Shaping a minibinder for a JAB domain-containing protein

The target was a JAB domain-containing protein from Janthinobacterium. Its site was made up of two helical stretches, a little strand and nearby loops.

Target sequence: MWQMPSQKIYVLFQASVLETFDVYRQNSRTATEAGGVLLGHVRGEHLEVIQATPPLAGDVRHRMQYERNDPAHQTIADLMWRQSDGETRYLGEWHTHPEDRPSPSRVDMNGWTHRALARQDGRATLAVIVGRVGLYVSLVDGAGETALFLECQSS

Starting binder, 93 residues: NEEEKEKIIEELEEIKEELKELIKETKNPALVKFLLKILEIIKDLFKKGKLPLELAKLFVEAFKEELKKVKKTGNPFAGADFIFKVVKDLSEQ

Backbone model:
């Protein structure tokens, strides 16, 4: 579970989402970047992520580059939205970095801001970077304002 | 017709059982579990009348072709090829 400290807003990743991230972590010298979209539920101000789409054949994948180009990411989101009668929706996106504790590049931030601005629902976009050890978890709005989440300590 | 609908549901159930068996045998089942989730969504939409019969037939054929390739090569699912094929079949309608 991840928390935005000043706002007491939480993001929960279901185990299946974390398993998908583990499949694609760049743990070898030759591993390429991966990514997809994040789907789940809005629970008041909190987010529950229930699905991460995997990288798809139409995507661009290199050691230090990921571009989500395959239209099937949207098709999957539409299928889940329809099946759930609107309860499961697009929350944001994820990709990997070949570093232990990732941080976004300028390209990452620009892309996230652009996609958040394009959203018709006006919601901030959940943006996740999967490193070799940890996650970078943030919300990014269409103005480029970023709110960072910190991993909660389990007890 | 009603007979075709029953046949499609039966084929989806057979594919479902094959995916469940692959989950038991694969080293990292996350991608097979994802495909199973997509299959369940397609089946649910079809039963509810929210997926046209001709589109459901295309999904069944795409599932079968990917399972054939995986069984022939002995590799776990690529994960991506099945989804891409389904999207391509949709866009050709």
């Amino acid at each position: 579970m991840w928390q935005m400290p000043s706002q007491k807003i939480y993001v929960l990743f279901q185990a299946s989402v974390l398993e998908t991230f583990d499949v694609y972590r760049q743990n070898s010298r030759t591993a390429t970047e991966a990514g997809g979209v994040l789907l789940g539920h809005v629970r008041g101000e909190h987010l529950e992520v229930i699905q991460a789409t995997p990288p798809l054949a139409g995507d661009v994948r290199h050691r230090m580059q990921y571009e989500r180009n395959d239209p099937a990411h949207q098709t999957i989101a539409d299928l889940m939205w329809r099946q759930s009668d609107g309860e499961t929706r697009y929350l944001g996106e994820w990709h990997t970095h070949p570093e232990d504790r990732p941080s976004p590049s300028r390209v990452d931030m620009n892309g996230w801001t652009h996609r958040a601005l394009a959203r018709q629902d006006g919601r901030a976009t959940l943006a996740v970077i999967v490193g070799r050890v940890g996650l970078y978890v943030s919300l990014v709005d269409g103005a480029g304002e970023t709110a960072l989440f910190l991993e909660c300590q389990s007890s | 017709n009603e007979e075709e609908k029953e046949k499609i549901i039966e084929e989806l159930e057979e594919i479902k059982e094959e995916l469940k068996e692959l989950i038991k045998e694969t080293k990292n089942p996350a991608l097979v579990k994802f495909l199973l989730k997509i299959l369940e969504i397609i089946k649910d939409l079809f039963k509810k009348g929210k997926l046209p019969l001709e589109l459901a037939k295309l999904f069944v054929e795409a599932f079968k072709e990917e399972l054939k390739k995986v069984k022939k090569t002995g590799n776990p699912f690529a994960g991506a090829d099945f989804i891409f094929k389904v999207v391509k079949d949709l866009s050709e309608q």

Both the structures and the verdicts on binding came from computation, not experiment.

At the start, the binder's second helix supplied most of the interface, running from target E19 and Y24 past I76, L79 and M80 to Q83, while V87 of its fourth helix met target T75. Each trial mutated the baseline, meaning the best binder so far.

Trial 1 combined L31Y and K48Q in the second helix. L31 had rested against target Y24, and K48 had just grazed target Q83. Predicted affinity was lower. The complex could not be modelled reliably, which left no new contacts to explain the loss.

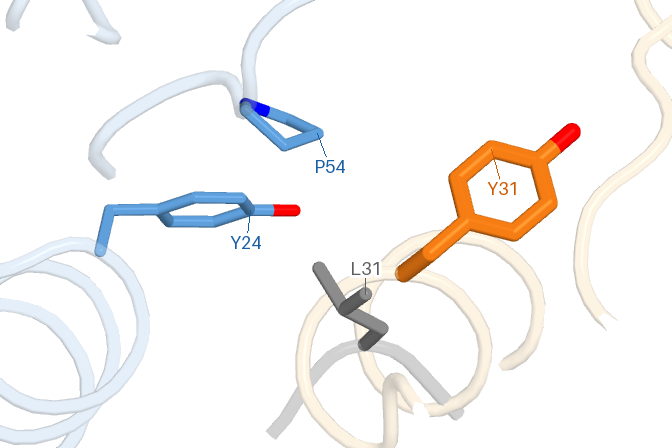
L31Y beside target Y24 and P54, with the old side chain gray, the new one orange and target residues blue, as in all the close-ups. These views use one predicted model apiece and draw its polar contacts as dashes; the discussion ignores those that don't recur across predictions.

Trial 2 made F34V, D44V and V87M. F34 had lain against target Q51, P54 and I76, D44 against Q83, and V87 against T75. The calculation disfavored the variant and gave no dependable placement. Shrinking F34 may have left a gap, but any of the three could have been responsible.

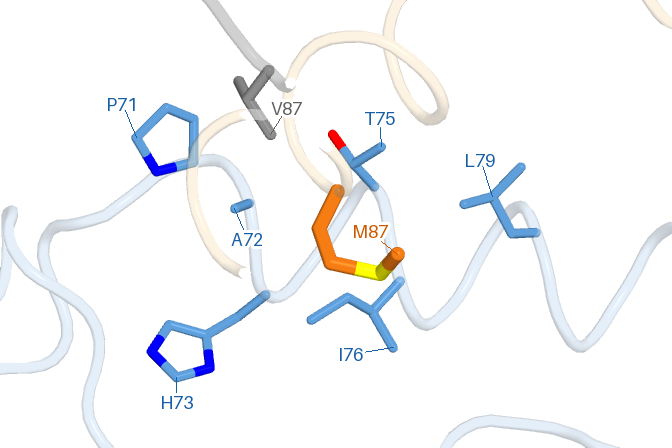
V87M with target P71, A72, T75, I76 and L79.

Trial 3 introduced L58K in the third helix, with F77Q and S91L in the fourth. None of the old residues had kept up a contact with the target. The result was a better predicted binder and became the baseline. L91 now lay against target L79 and R82, Q77 brushed the target's P55 to A57 loop, and K58 made no lasting contact. Binder N28 gained a hydrogen bond to target Y24, while binder L31 lost touch with it. Leucine plausibly covered greasy surface that serine could not reach, though the three mutations were not separated.

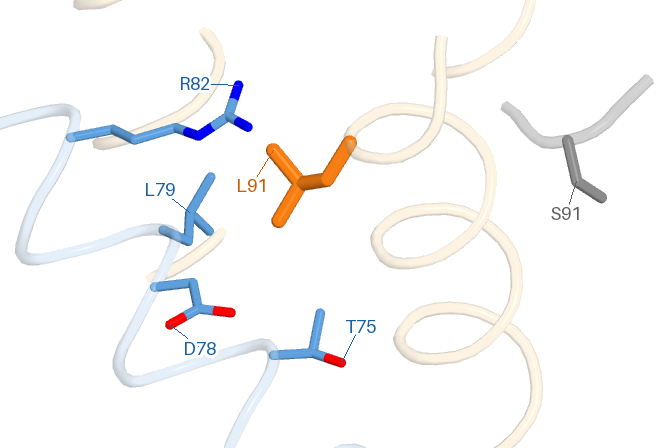
S91L with target T75, D78, L79 and R82.

Trial 4 brought together I38N, I41M and L91N. All three old residues had touched target L79, with I41 also reaching Q83 and L91 reaching R82. Predicted affinity was much lower, and the binding arrangement was uncertain. Two polar asparagines probably made poor neighbors for the target's leucine, although the methionine may also have mattered.

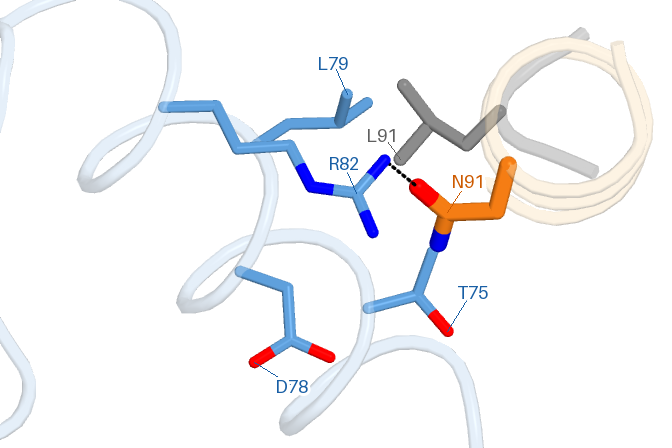
L91N with target T75, D78, L79 and R82.

Trial 5 tested D44Y alone, at a second-helix aspartate that had hydrogen-bonded to target Q83. This was a poorer predicted binder, with no trustworthy model of the complex. A carboxylate readily accepts a hydrogen bond from glutamine, and the much longer tyrosine probably could not reproduce that geometry.

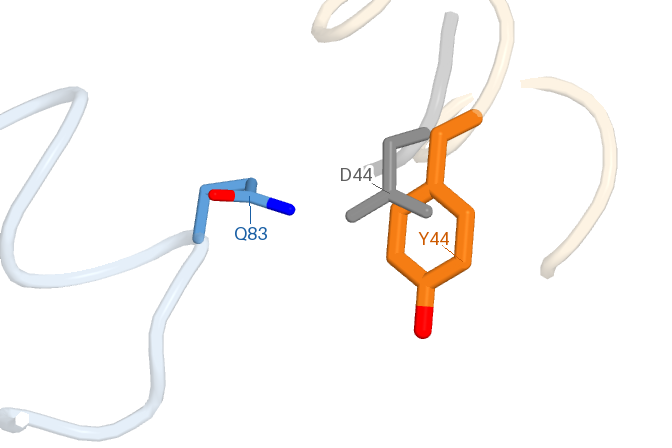
D44Y with target Q83.

Trial 6 made F84I in the fourth helix, where the ring had touched target L56, A72 and I76. The calculation favored it, and I84 joined the baseline. Isoleucine kept L56 and I76 but gave up A72, and binder F34 lost a contact with target T53. Those losses did not explain the gain; perhaps the smaller hydrophobic side chain simply sat more comfortably.

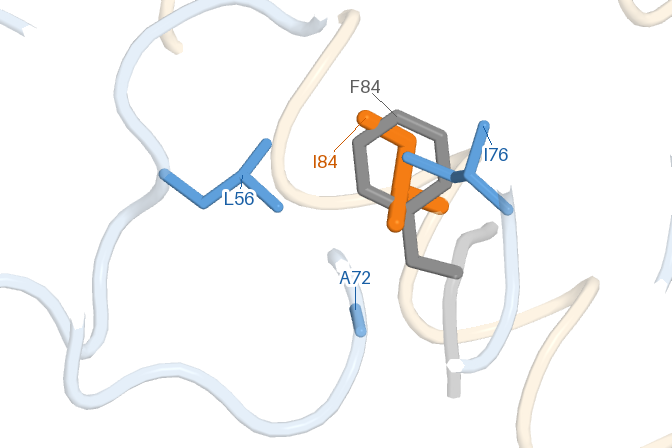
F84I with target L56, A72 and I76.

Trial 7 combined L31E, K88R and L91F. In this baseline L31 lay against target P54, K88 against P71 and T75, and L91 against L79. Predicted affinity came out much lower, and the binder could not be placed with confidence. A charge beside the proline or a rigid ring beside the leucine could have been costly, but no mutation was isolated.

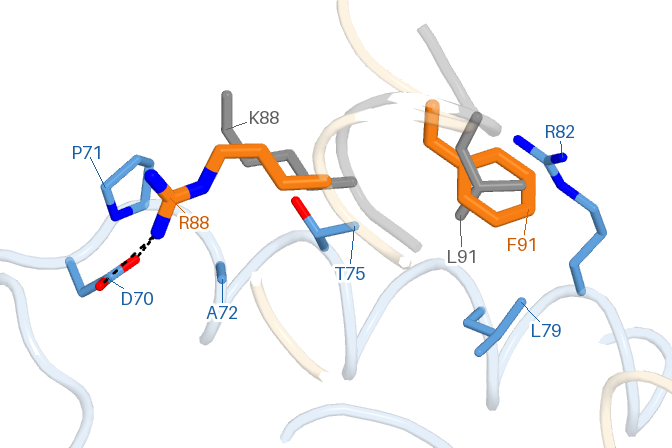
L91F and K88R with target P71, T75, L79 and R82.

Trial 8 paired L31F with K37E. L31 had touched target P54, and K37 had only skimmed target Q51 and M80. The pair made a poorer predicted binder. Yet F31 reached target P54 and L56, E37 hydrogen-bonded to Q51, and binder V87 and L91 gained contacts. Meanwhile, binder A30, Q77 and D81 lost their links to target E19, Y24 and A57, respectively. The binder may have shifted, giving up more than it gained.

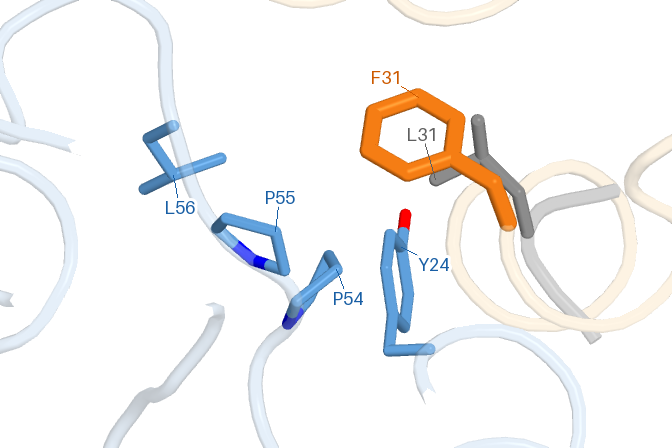
L31F with target Y24, P54, P55 and L56.

Trial 9 made P29V and F34L in the second helix. P29 had no consistent target partner, while F34 touched target Q51, P54 and I76. Predicted affinity was higher, and both mutations were carried forward. V29 grazed target E19, and L34 kept P54 and I76 while releasing Q51. Binder K33, I38 and I41 gained contacts with target E19, L79 and M80, respectively, although binder N28, A30 and Q77 lost some around the target's E19 to Y24 stretch. Trimming the ring may have let the helix settle closer, but the valine could have contributed too.

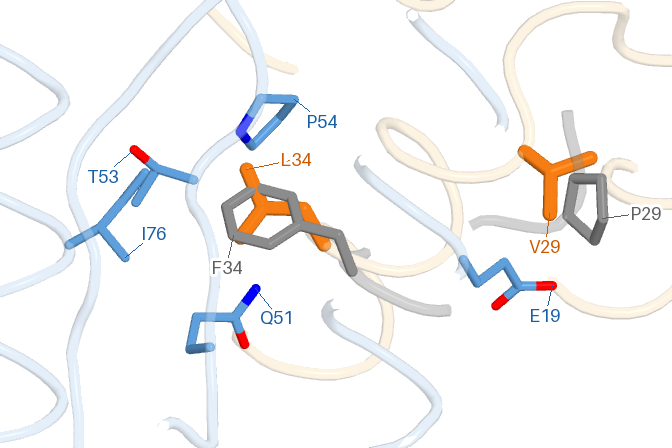
F34L and P29V with target E19, Q51, T53, P54 and I76.

Trial 10 combined L34K and L91Y. L34 had sat against target P54 and I76, and L91 against D78, L79 and R82. The calculation strongly disfavored this variant and offered no reliable arrangement. Burying lysine's charge on a hydrophobic patch would be expected to cost something, though the tyrosine might have sufficed for the loss.

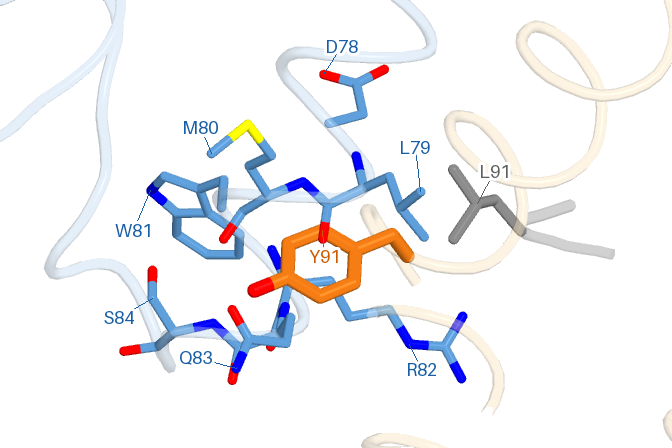
L91Y with target D78, L79, R82 and Q83.

Trial 11 changed one second-helix residue, through L39N. The leucine had made no regular contact with the target. The variant was a better predicted binder, so N39 entered the baseline. Asparagine made no such contact either, leaving the gain unexplained by the interface; an effect on the binder's own structure was possible.

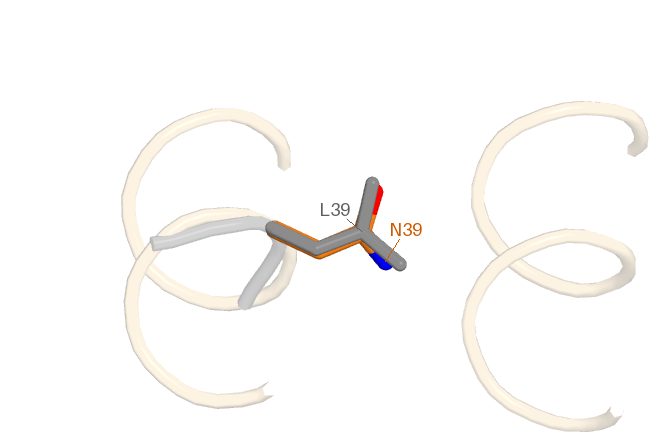
L39N, with no target residue close enough to be drawn.

Trial 12 examined L91Y by itself. L91 had nestled against target D78, L79 and R82, with a backbone hydrogen bond to R82. Predicted affinity was far lower. Tyrosine still touched D78 and R82 but lost L79 and the hydrogen bond, and binder K88 replaced V87 against target T75. The ring probably fitted this spot badly and displaced the end of the fourth helix.

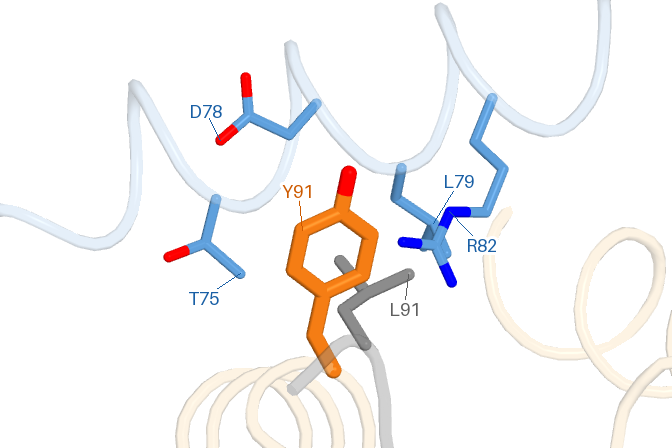
L91Y with target T75, D78, L79 and R82.

Trial 13 made L45V, at a second-helix leucine that had leaned on target Q83. It gave a much poorer predicted binder whose position on the target was unclear. Valine is shorter and branches next to the backbone, so it may have lacked both the reach and leucine's ease in a helix.

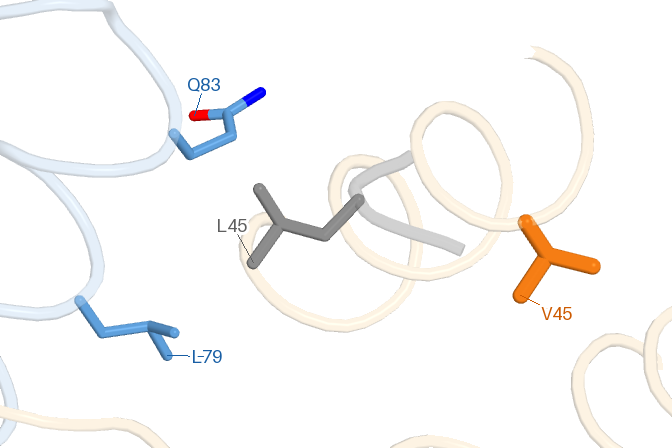
L45V with target L79 and Q83.

Trial 14 paired L45F with V70A in the third helix. L45 had touched target Q83, whereas V70 had no settled target contact. The pair was disfavored by the calculation. F45 spread across target L79, R82 and Q83, and binder K37 gained target M80, but binder D44 lost its hydrogen bond to Q83. The ring may have disturbed that bond, or A70, still without a target contact, may have loosened the binder's fold.

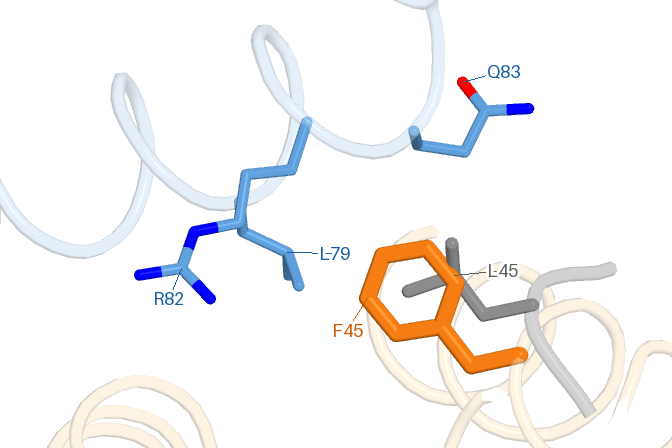
L45F with target L79, R82 and Q83.

Trial 15 tried L45I, replacing the leucine against target Q83 with its isomer. Predicted affinity was much lower, and no convincing complex emerged. Since size and greasiness hardly changed, shape was the likely issue: isoleucine, like valine, branches right beside the backbone.

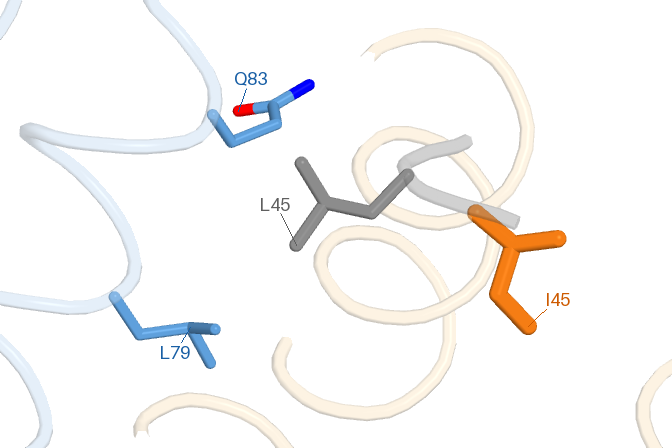
L45I with target L79 and Q83.

Trial 16 combined K50F, in a loop, with L91W. K50 had formed a salt bridge with target D85, and L91 had touched target D78, L79 and R82. This was a far poorer predicted binder. F50 found no lasting partner, and W91 kept L79 and R82 but lost D78 and the backbone hydrogen bond to R82. Binder V87 left target T75, and even relief of a like-charge approach between binder D81 and target D70 did not compensate. The lost salt bridge and the bulky ring were both plausible causes.

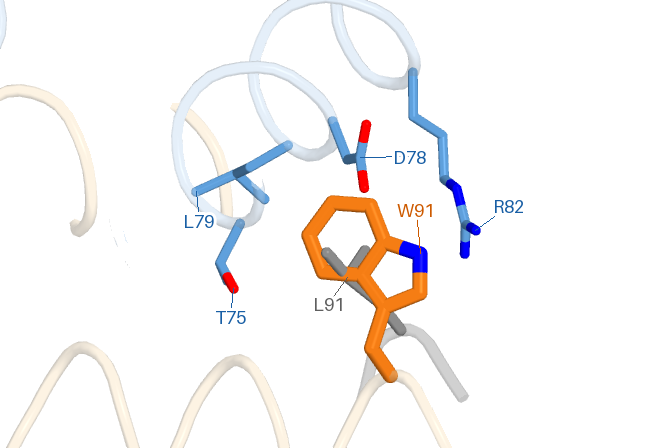
L91W with target T75, D78, L79 and R82.

Trial 17 made L45S, again at the leucine resting on target Q83. The calculation disfavored it heavily. Serine held no contact, binder D44 lost its hydrogen bond to Q83, and binder K33 lost its packing against target E19. Binder K88 also took over from V87 at target T75. These scattered changes suggested that leucine had helped seat the whole binder.

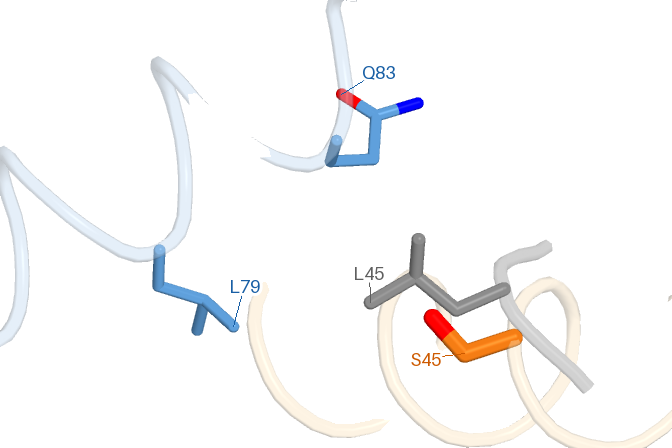
L45S with target L79 and Q83.

Trial 18 made A30H near the start of the second helix, where alanine had tucked against target T20 and V23. Predicted affinity was far lower. Histidine kept V23 and both touched and hydrogen-bonded to Y24, but it lost T20. Binder N28 lost its own bond to Y24, and binder K33 its packing against E19. The larger side chain apparently crowded a close fit and merely traded one hydrogen bond for another.

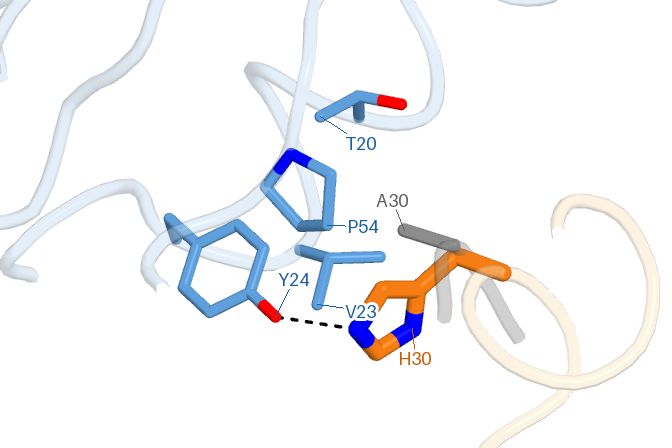
A30H with target T20, V23, Y24 and P54.

The best design overall was the one from trial 11, carrying P29V, F34L, L39N, L58K, F77Q, F84I and S91L. It was a far better predicted binder than the start, with a confidently modelled interface.

Final binder: NEEEKEKIIEELEEIKEELKELIKETKNVALVKLLLKINEIIKDLFKKGKLPLELAKKFVEAFKEELKKVKKTGNPQAGADFIIKVVKDLLEQ

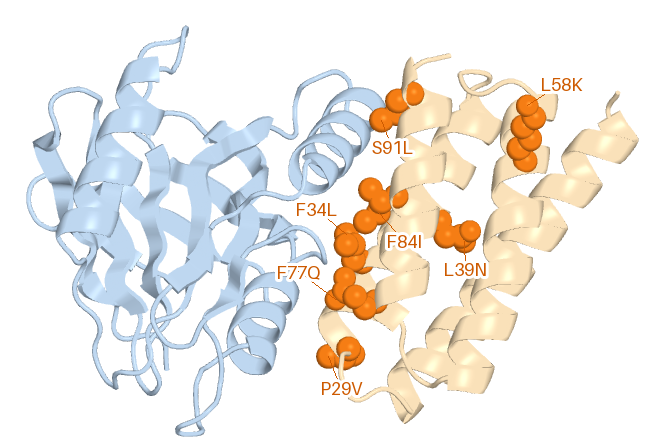
The whole final complex, with the target pale blue, the binder pale orange and side chains that differ from the start as orange spheres.

For this target, the predictions favored aliphatic side chains along the helix bearing T75, I76, L79 and M80. Binder L34 covered target P54 and I76, I84 met A72, T75 and I76, and I38, I41, V87 and L91 gathered around L79. Leucine at binder position 45, against target Q83, outdid every replacement tried, and a small alanine at position 30 suited target T20 and V23.

Around that core, the favored design kept hydrogen bonds from binder N28 to target Y24 and D44 to Q83, and salt bridges from K33 to E19 and K50 to D85. The calculations argued against aromatic rings at binder positions 30, 44, 84 and 91, and against short or beta-branched residues at 45. Less directly, since those mutations came in groups, they discouraged polar or charged residues at 31, 34, 38 and 91. Throughout, they appeared to reward a fitting shape more than added bulk or extra contacts.